User: What is the target, and where does the binder sit on it?

The target sequence: MEQSLDAIAWWPLRFPEGGSMRAYVLVNVRPGKVREVVRAVSQMEGVRHADACWGVTDIFAYVETPDEKTLHELVIDKIQSLEGVDRTETHIVVE

The starting binder: EKKLKILLILNVNYKLEGGLFIAILTILVRRGNPLYIIVKVKVSKKVSKRRARRLARREVREVRRMRSVKKELKKVKKKNIKIFIYIEKVKKLQ

Folding the sequences together gives this model.
């Protein structure tokens, strides 16, 4: 079981190359920061569109990147690092 | 006949005070009879493993309450639901 755990974790994360990594990134921001953050997110490479919405989630972004590493960098290094971003939640498209 | 079916890949990241962070990756996958819930947690070194483990267990509970996840879990005998939580303290996210 322990050895199969590592194999399973690595196995599900392998995706095709060529810009086929698609995800919806949900972003929560501090009050008063939504406009600044949605504008910044919309300009990032890999972000196809981003919208500020009413509700529990402040910003919905649809992203497409060439691989999992690039998606991780976009979410962690760019989106999550923006001033005013409290939380991100990434749903990877599997079908 | 043991086909791998990915049911969910969910990544949640929290920015905490002082530049601290918590990142949780949850993967639900079915291979034949077993359904695996795999949770990988990466936290800043100043975040205790106890706090990280508590958050990981909460994430499992939240994922299990999702309507689509519940539907899949009902197809599987309880003995075939396997939950694995991995916690790692890191300097920064990779």
């Amino acid at each position: 079981m322990e050895q199969s755990l590592d194999a399973i974790a690595w196995w599900p994360l392998r995706f095709p190359e060529g810009g086929s990594m698609r995800a919806y990134v949900l972003v929560n921001v501090r009050p008063g920061k939504v406009r600044e953050v949605v504008r910044a997110v919309s300009q990032m490479e890999g972000v196809r569109h981003a919208d500020a919405c009413w509700g529990v989630t402040d910003i919905f972004a649809y992203v497409e990147t060439p691989d999992e590493k690039t998606l991780h960098e976009l979410v962690i290094d760019k989106i999550q690092s923006l001033e005013g971003v409290d939380r991100t939640e990434t749903h990877i498209v599997v079908e | 006949e043991k086909k791998l079916k990915i049911l969910l890949i969910l990544n949640v990241n929290y920015k905490l005070e002082g530049g601290l962070f918590i990142a949780i990756l949850t993967i639900l996958v079915r291979r034949g009879n077993p359904l695996y819930i795999i949770v990988k947690v990466k936290v800043s070194k100043k975040v205790s493993k106890r706090r990280a483990r508590r958050l990981a267990r909460r994430e499992v509970r939240e994922v299990r309450r999702m309507r689509s996840v519940k539907k899949e879990l009902k197809k599987v005998k309880k003995k075939n639901i396997k939950i694995f939580i991995y916690i790692e303290k890191v300097k920064k996210l990779q």

Advisor: The target is an AsnC family transcriptional regulator from an Acidobacteriota bacterium, possibly just one domain of it. The 94-residue minibinder lays its first strand along the target's Asp86 to Ile92 strand, joined by backbone hydrogen bonds, and also reaches nearby helices. Every structure and binding effect here is a computed estimate, with nothing measured. Each round alters the parent, meaning the best binder so far.

User: Take Ile9Thr/Val12Ile/Lys82Gln/Phe84Tyr. Ile9 rests on target Ile92 and Val94, Val12 on Arg87 and Glu89, and Phe84 on Met1, while Lys82 has no lasting partner. Is the variant predicted to bind more strongly?

Advisor: No, far more weakly, with no reliable placement on the target. Polar threonine may suit Ile9's greasy surroundings poorly, but four swaps share the blame.

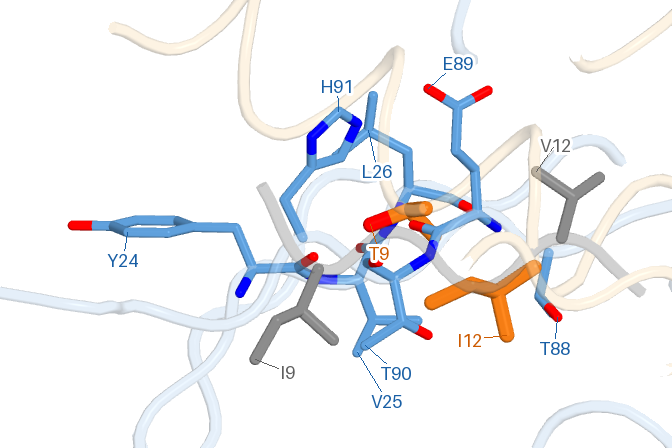
Ile9Thr and Val12Ile overlaid on the parent's pose near target Thr88 to His91, with old side chains gray, new ones orange and target residues blue. Throughout, dashed lines are the polar contacts of just the one model drawn; the discussion ignores those that don't recur across predictions.

User: In Leu10His/Phe84Thr, Leu10 lies against target Glu89 and His91, and Phe84 against Met1. Is modelled binding tighter or looser?

Advisor: Much looser, and the binder's position becomes uncertain. Both swaps make a hydrophobic side chain more polar, which may cost packing.

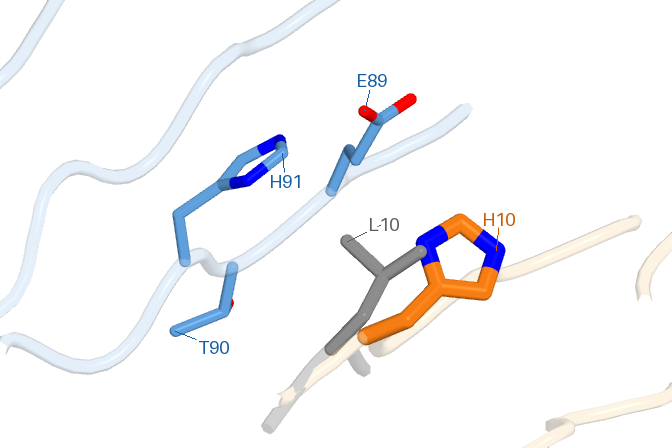
Leu10His overlaid on the parent's pose, beside target Glu89, Thr90 and His91.

User: Tyr14 leans on target Arg87, and Phe84 on Met1. Does Tyr14Met/Phe84Tyr impair predicted binding?

Advisor: Yes, severely, leaving no trustworthy pose. An aromatic ring may partner arginine better than methionine does, though Phe84Tyr also appears in an earlier losing variant.

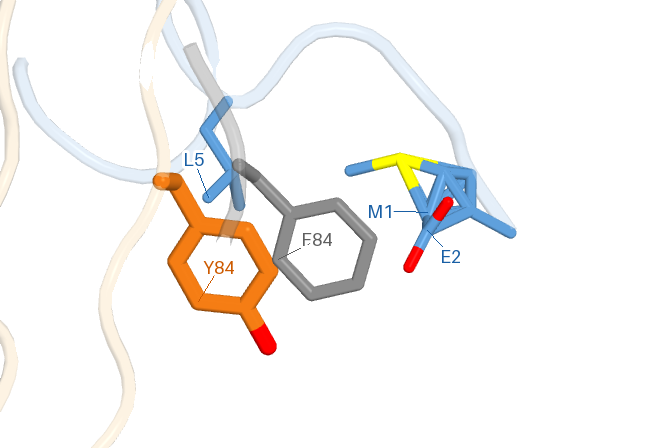
Phe84Tyr near target Met1, Glu2 and Leu5.

User: Lys40 grazes target Ala9 and Trp10, and helical Leu55 has no regular target contact. Is Lys40Arg/Leu55Lys likely to be stickier?

Advisor: No, it is predicted to be less sticky, with no dependable pose. Charging Leu55 might disturb the binder's own fold, but the contacts leave the cause open.

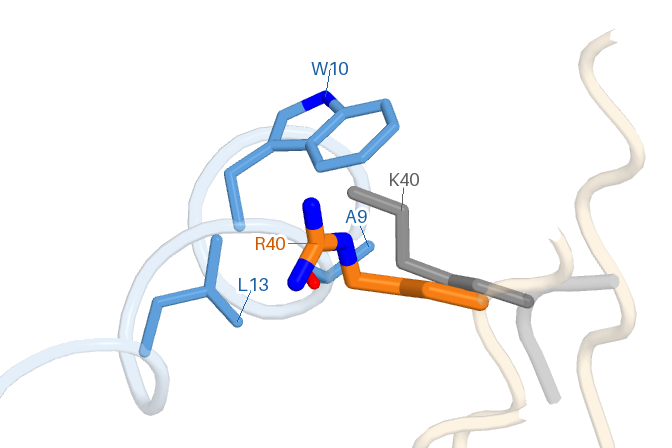
Lys40Arg near target Ala9, Trp10 and Leu13.

User: Arg31 sits in a binder loop with no stable hold on the target. Is Arg31Glu predicted to strengthen binding?

Advisor: No, it appears to weaken it greatly, and the complex is no longer clearly defined. No lost contact explains why this charge reversal matters here.

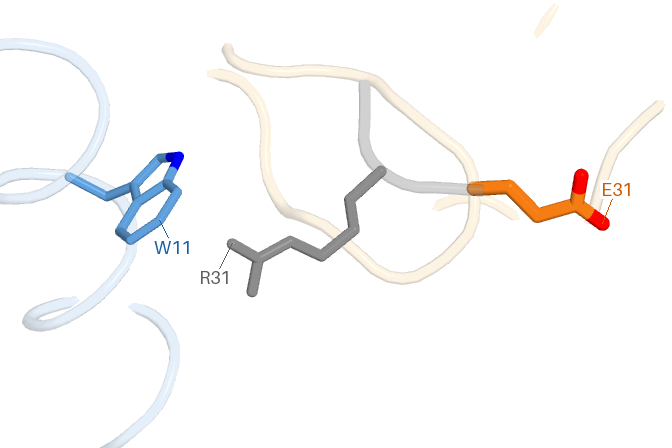
Arg31Glu overlaid on the parent's pose, near target Trp11.

User: Lys15 hydrogen-bonds to the backbone of target Val85 and Asp86, and Ile38 covers Ala9. Is Lys15His/Ile38Arg expected to hold more tightly or loosely?

Advisor: Far more loosely, without a convincing pose. Histidine may lack lysine's reach, and arginine puts a charge against a small nonpolar residue. Either could be responsible.

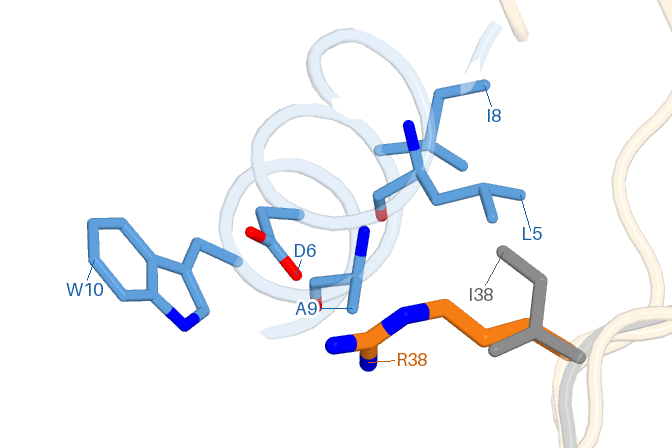
Ile38Arg overlaid on the parent's pose, near target Leu5, Ile8, Ala9 and Trp10.

User: Loop residue Ile6 only brushes target Val94. Does Ile6Asp harm modelled binding?

Advisor: Yes, badly, and the binder finds no settled position. A carboxylate may be costly in these nonpolar surroundings, however light the original contact.

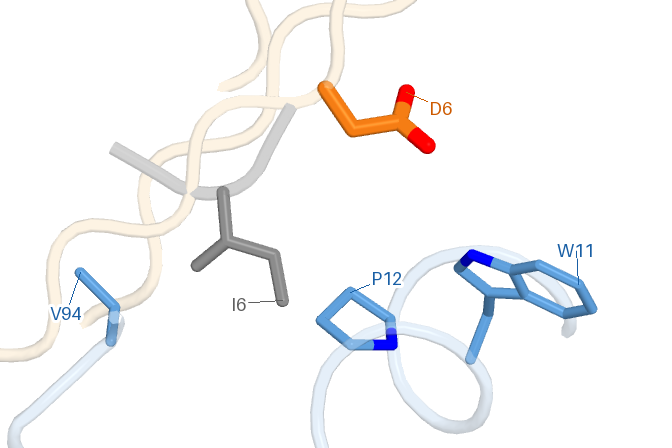
Ile6Asp overlaid on the parent's pose, near target Trp11, Pro12 and Val94.

User: Leu25, on the binder's second strand, makes no consistent target contact. Is Leu25Lys likely to be stickier?

Advisor: Yes, it is predicted to be stickier and becomes the parent. Lys25 forms a salt bridge with target Glu68, probably because its long, positive side chain reaches an acid that leucine cannot pair with.

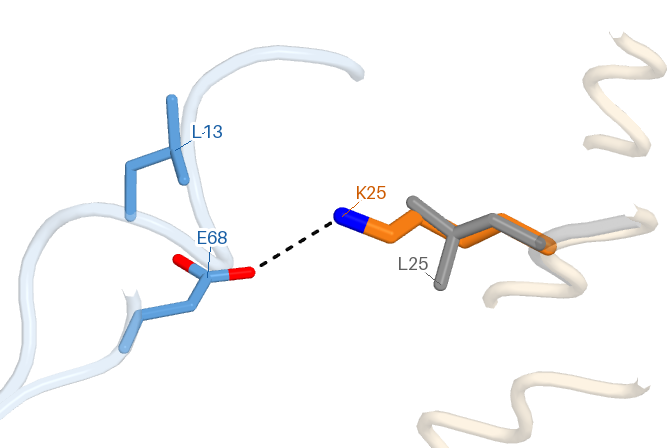
Leu25Lys with target Leu13 and Glu68.

User: In this parent, Met66 skims target His91 and Phe84 rests on Leu5. Is Met66Gly/Phe84Leu predicted to bind more strongly?

Advisor: No, much more weakly. The binder shifts, Gly66 loses the contact, and Leu84 hardly meets target Leu5. Lost packing or a floppier loop could underlie this.

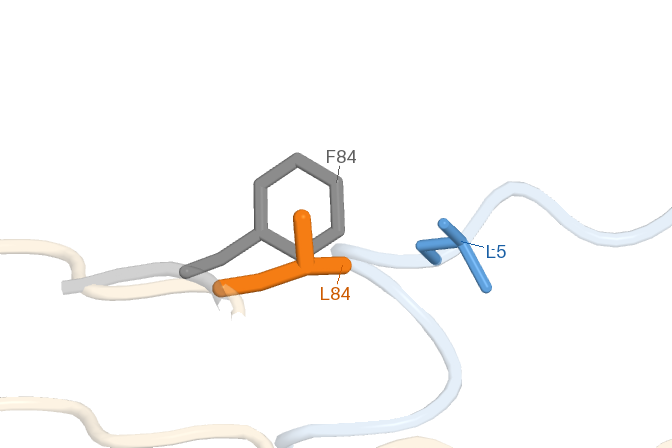
Phe84Leu beside target Leu5.

User: Consider Val12Ala/Lys15Glu/Val29Ile/Leu93Val. Val12 meets target Arg87 and Glu89, Val29 grazes Ile8, and Leu93 covers Ile76. Lys15 bonds to the backbone of Gln80, Leu82, Val85 and Asp86. Tighter or looser in the prediction?

Advisor: Far looser, with no credible pose. Glutamate's side chain cannot donate hydrogen bonds to backbone carbonyls and may repel target Asp86. That makes it a suspect, though the other swaps also alter contacting residues.

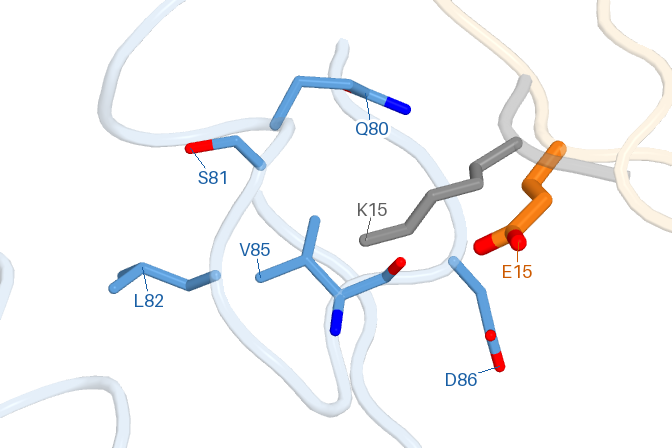
Lys15Glu overlaid on the parent's pose, near target Gln80, Leu82, Val85 and Asp86.

User: Lys25 pairs with target Glu68, and Phe84 touches Leu5. Does Lys25Glu/Phe84Leu impair predicted binding?

Advisor: Yes, heavily, and the placement becomes unreliable. An acid facing target Glu68 should turn attraction into repulsion, but Phe84Leu may contribute too.

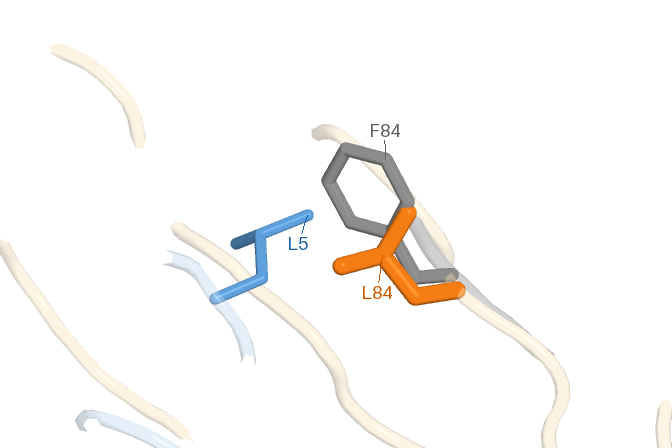
Phe84Leu overlaid on the parent's pose, beside target Leu5.

User: Ile6 and Leu7 brush target Val94, Leu10 lies on Glu89 and His91, and Lys15 holds the backbone around Leu82. Is Ile6Val/Leu7Ile/Leu10Arg/Lys15Thr likely to be stickier?

Advisor: No, less sticky in the prediction. Val6 and Ile7 keep their light contacts. Arg10 gains a salt bridge to target Glu89 but sits near positive Arg87. Thr15 bonds to Gln80 and still pairs with Asp86, yet loses Leu82 and Val85. Repulsion and shorter reach may outweigh the new bridge.

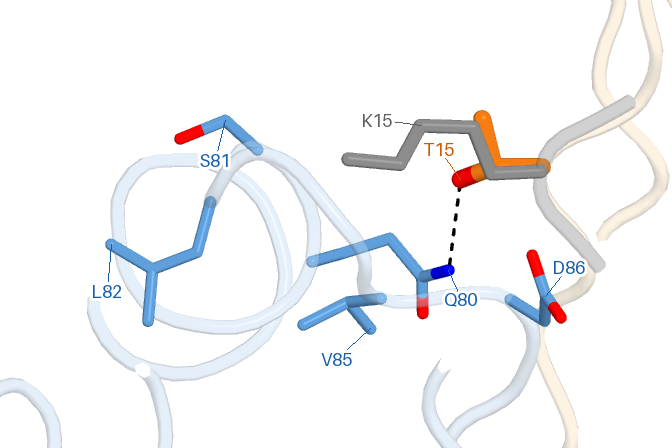
Lys15Thr with target Gln80, Leu82, Val85 and Asp86.

User: Now Ile6Pro/Asn11Met/Leu20Gly/Phe84Val. Ile6 grazes target Val94, Asn11 pairs backbones with Thr90, Leu20 has no lasting partner, and Phe84 rests on Leu5. Is stronger binding predicted?

Advisor: Yes, and this becomes the parent. Met11 keeps the backbone bond and adds packing against target Thr90, Pro6 meets Leu13, and Val84 meets Ile8. Gly20 stays clear. The binder's Glu1 and Lys3 settle onto target Pro12, and Lys3 onto Leu13 too, although Tyr14 loses a hydrogen bond to Arg87. Broader nonpolar contact plausibly helps, but no single swap can be credited.

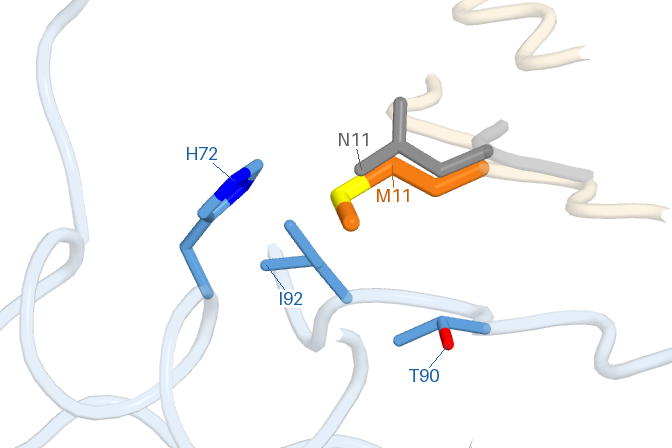
Asn11Met with target His72, Thr90 and Ile92.

User: Leu4 now rests on target Trp11 and pairs backbones with Pro12 and Arg14. Pro6 touches Leu13, Leu10 touches Glu89 and His91, and Met11 touches Thr90. Is Leu4Met/Pro6Ile/Leu10Met/Met11Gln modelled as tighter or looser?

Advisor: Much looser. Met10 keeps leucine's partners, but Gln11 retains only the backbone bond. Met4 and Ile6 barely reach the target, and binder Glu1 and Lys3 let go. Release of this N-terminal segment probably accounts for part of the drop.

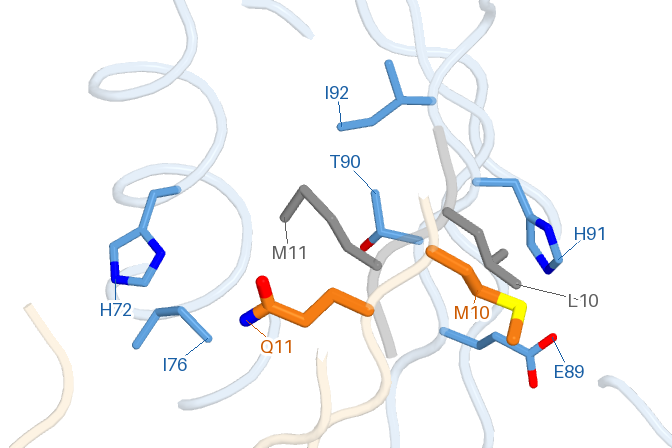
Met11Gln and Leu10Met near target His72, Ile76 and Glu89 to Ile92.

User: Arg31 now lies against target Trp11, while helical Val60 has no steady partner on the target. Does Arg31Glu/Val60Ile impair predicted binding?

Advisor: No, it improves it, giving a new parent. Glu31 only skims target Trp11, and Ile60 stays off the interface. Elsewhere, binder Tyr36 gains target Leu5, Ile38 gains Ala9, and Tyr86 hydrogen-bonds to Asp6, while Glu1, Asn13 and Val29 lose contacts. A better fit on that target helix may explain the gain. Arg31Glu alone does badly in the starting design, so its effect seems to depend on context, or Val60Ile compensates.

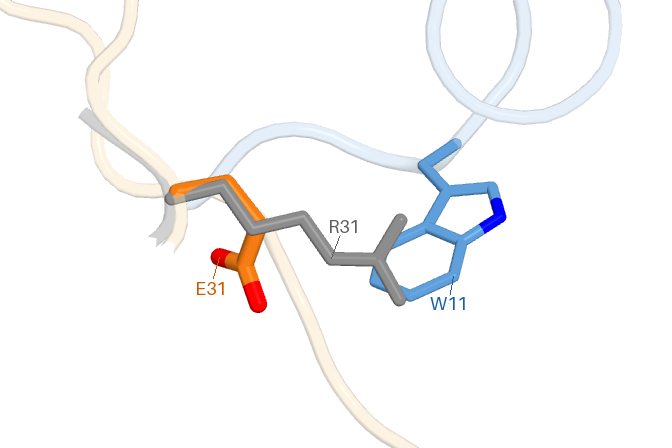
Arg31Glu beside target Trp11.

User: Ala23 makes no regular target contact, and Leu93 covers target Ile76. Is Ala23Arg/Leu93Gly likely to be stickier?

Advisor: No, predicted binding is about unchanged, so the parent stays. Gly93 leaves target Ile76, but Arg23 and Asn13 now lie against it, perhaps making up the loss. Binder Lys5 gains a salt bridge to target Glu95, while Tyr36 and Tyr86 lose their recent gains.

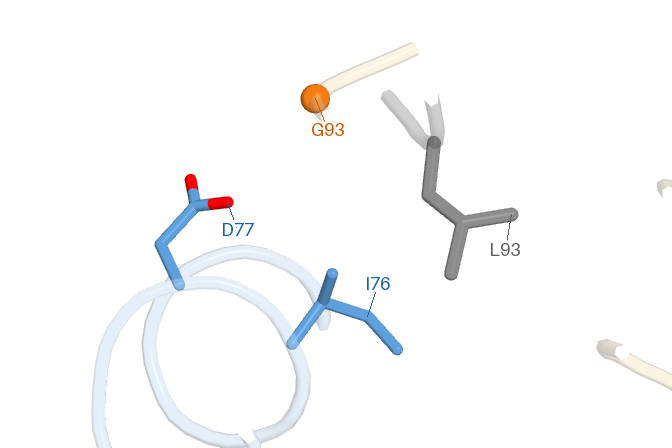
Leu93Gly near target Ile76 and Asp77.

User: Leu4 nestles against target Ile8 and Trp11, with backbone bonds to Pro12 and Arg14. Asn13 touches Gln80 and bonds to Thr88. Is Leu4Gln/Asn13Glu predicted to bind more strongly?

Advisor: No, far more weakly. Glu13 keeps the Thr88 bonds and adds contacts, whereas Gln4 loses its backbone pairing and most of its packing. Binder Lys40 also loses a bond to target Ala9. Losing the leucine anchor seems the likelier cause.

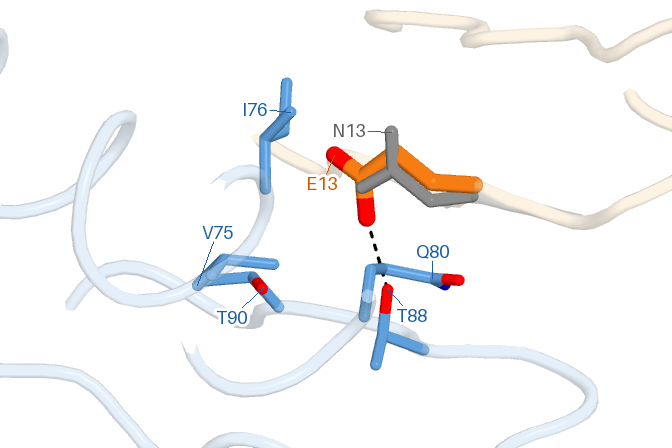
Asn13Glu with target Ile76, Gln80, Thr88 and Thr90.

User: Take Asn13Asp alone, at that same contact with target Gln80 and Thr88. Is modelled binding tighter or looser?

Advisor: Neither, it is about the same, and the parent stays. Asp13 keeps the backbone pairing with target Thr88 but loses the other hydrogen bond to it, instead touching Ile76 and bonding to Gln80. An acid seems tolerable here, which further points to Leu4Gln in the previous round.

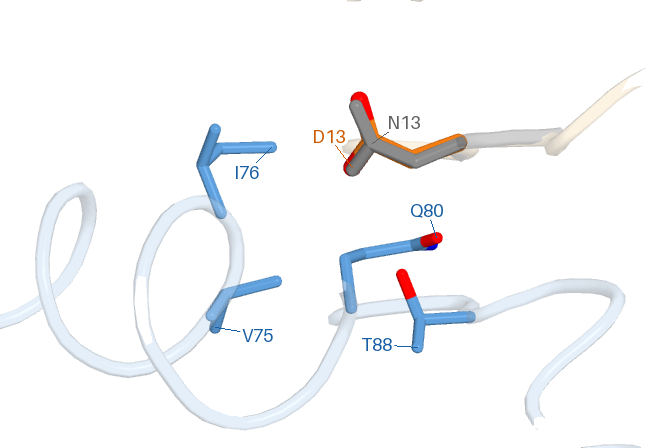
Asn13Asp with target Val75, Ile76, Gln80 and Thr88.

User: Which design comes out best overall?

Advisor: The one carrying Ile6Pro/Asn11Met/Leu20Gly/Leu25Lys/Arg31Glu/Val60Ile/Phe84Val. It is predicted to bind far better than the start, with a confidently modelled interface.

Its sequence: EKKLKPLLILMVNYKLEGGGFIAIKTILVREGNPLYIIVKVKVSKKVSKRRARRLARREIREVRRMRSVKKELKKVKKKNIKIVIYIEKVKKLQ

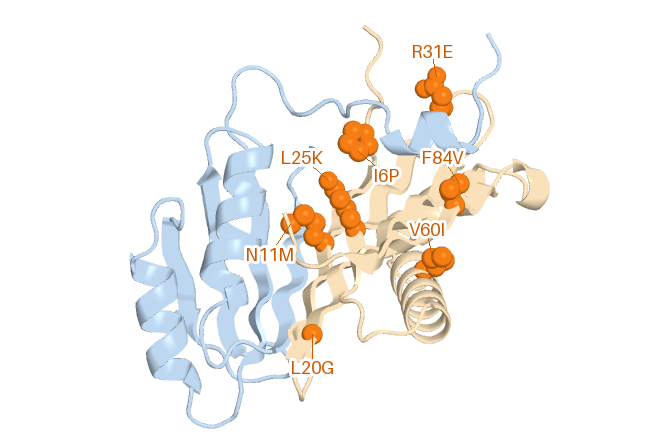
The whole final complex, with the target pale blue, the binder pale orange and side chains that differ from the start as orange spheres.

User: What does this target want from a binder?

Advisor: The predictions favor a strand whose residues 9, 11, 13 and 15 pair backbones with target Ile92, Thr90, Thr88 and Asp86. Along it, they favor hydrophobic Ile9, Leu10 and Met11, the last reaching target His72 and Val75. Position 13 accepts asparagine or aspartate, and Lys15 supplies a long hydrogen-bond donor for the backbone near target Leu82.

Beyond that strand, they favor lysine at 25 opposite target Glu68, Leu4 against target Ile8 and Trp11, and binder Tyr36, Ile38, Val84 and Tyr86 covering the target's Leu5 to Trp10 helix.

They disfavor aspartate at 6 and, less certainly, acids at 15 and 25 or polar replacements at 4, 9 and 10. Only the effects of Leu25Lys, Ile6Asp, Asn13Asp and the early Arg31Glu are seen in isolation, so the other preferences remain inferences from combined swaps and modelled contacts.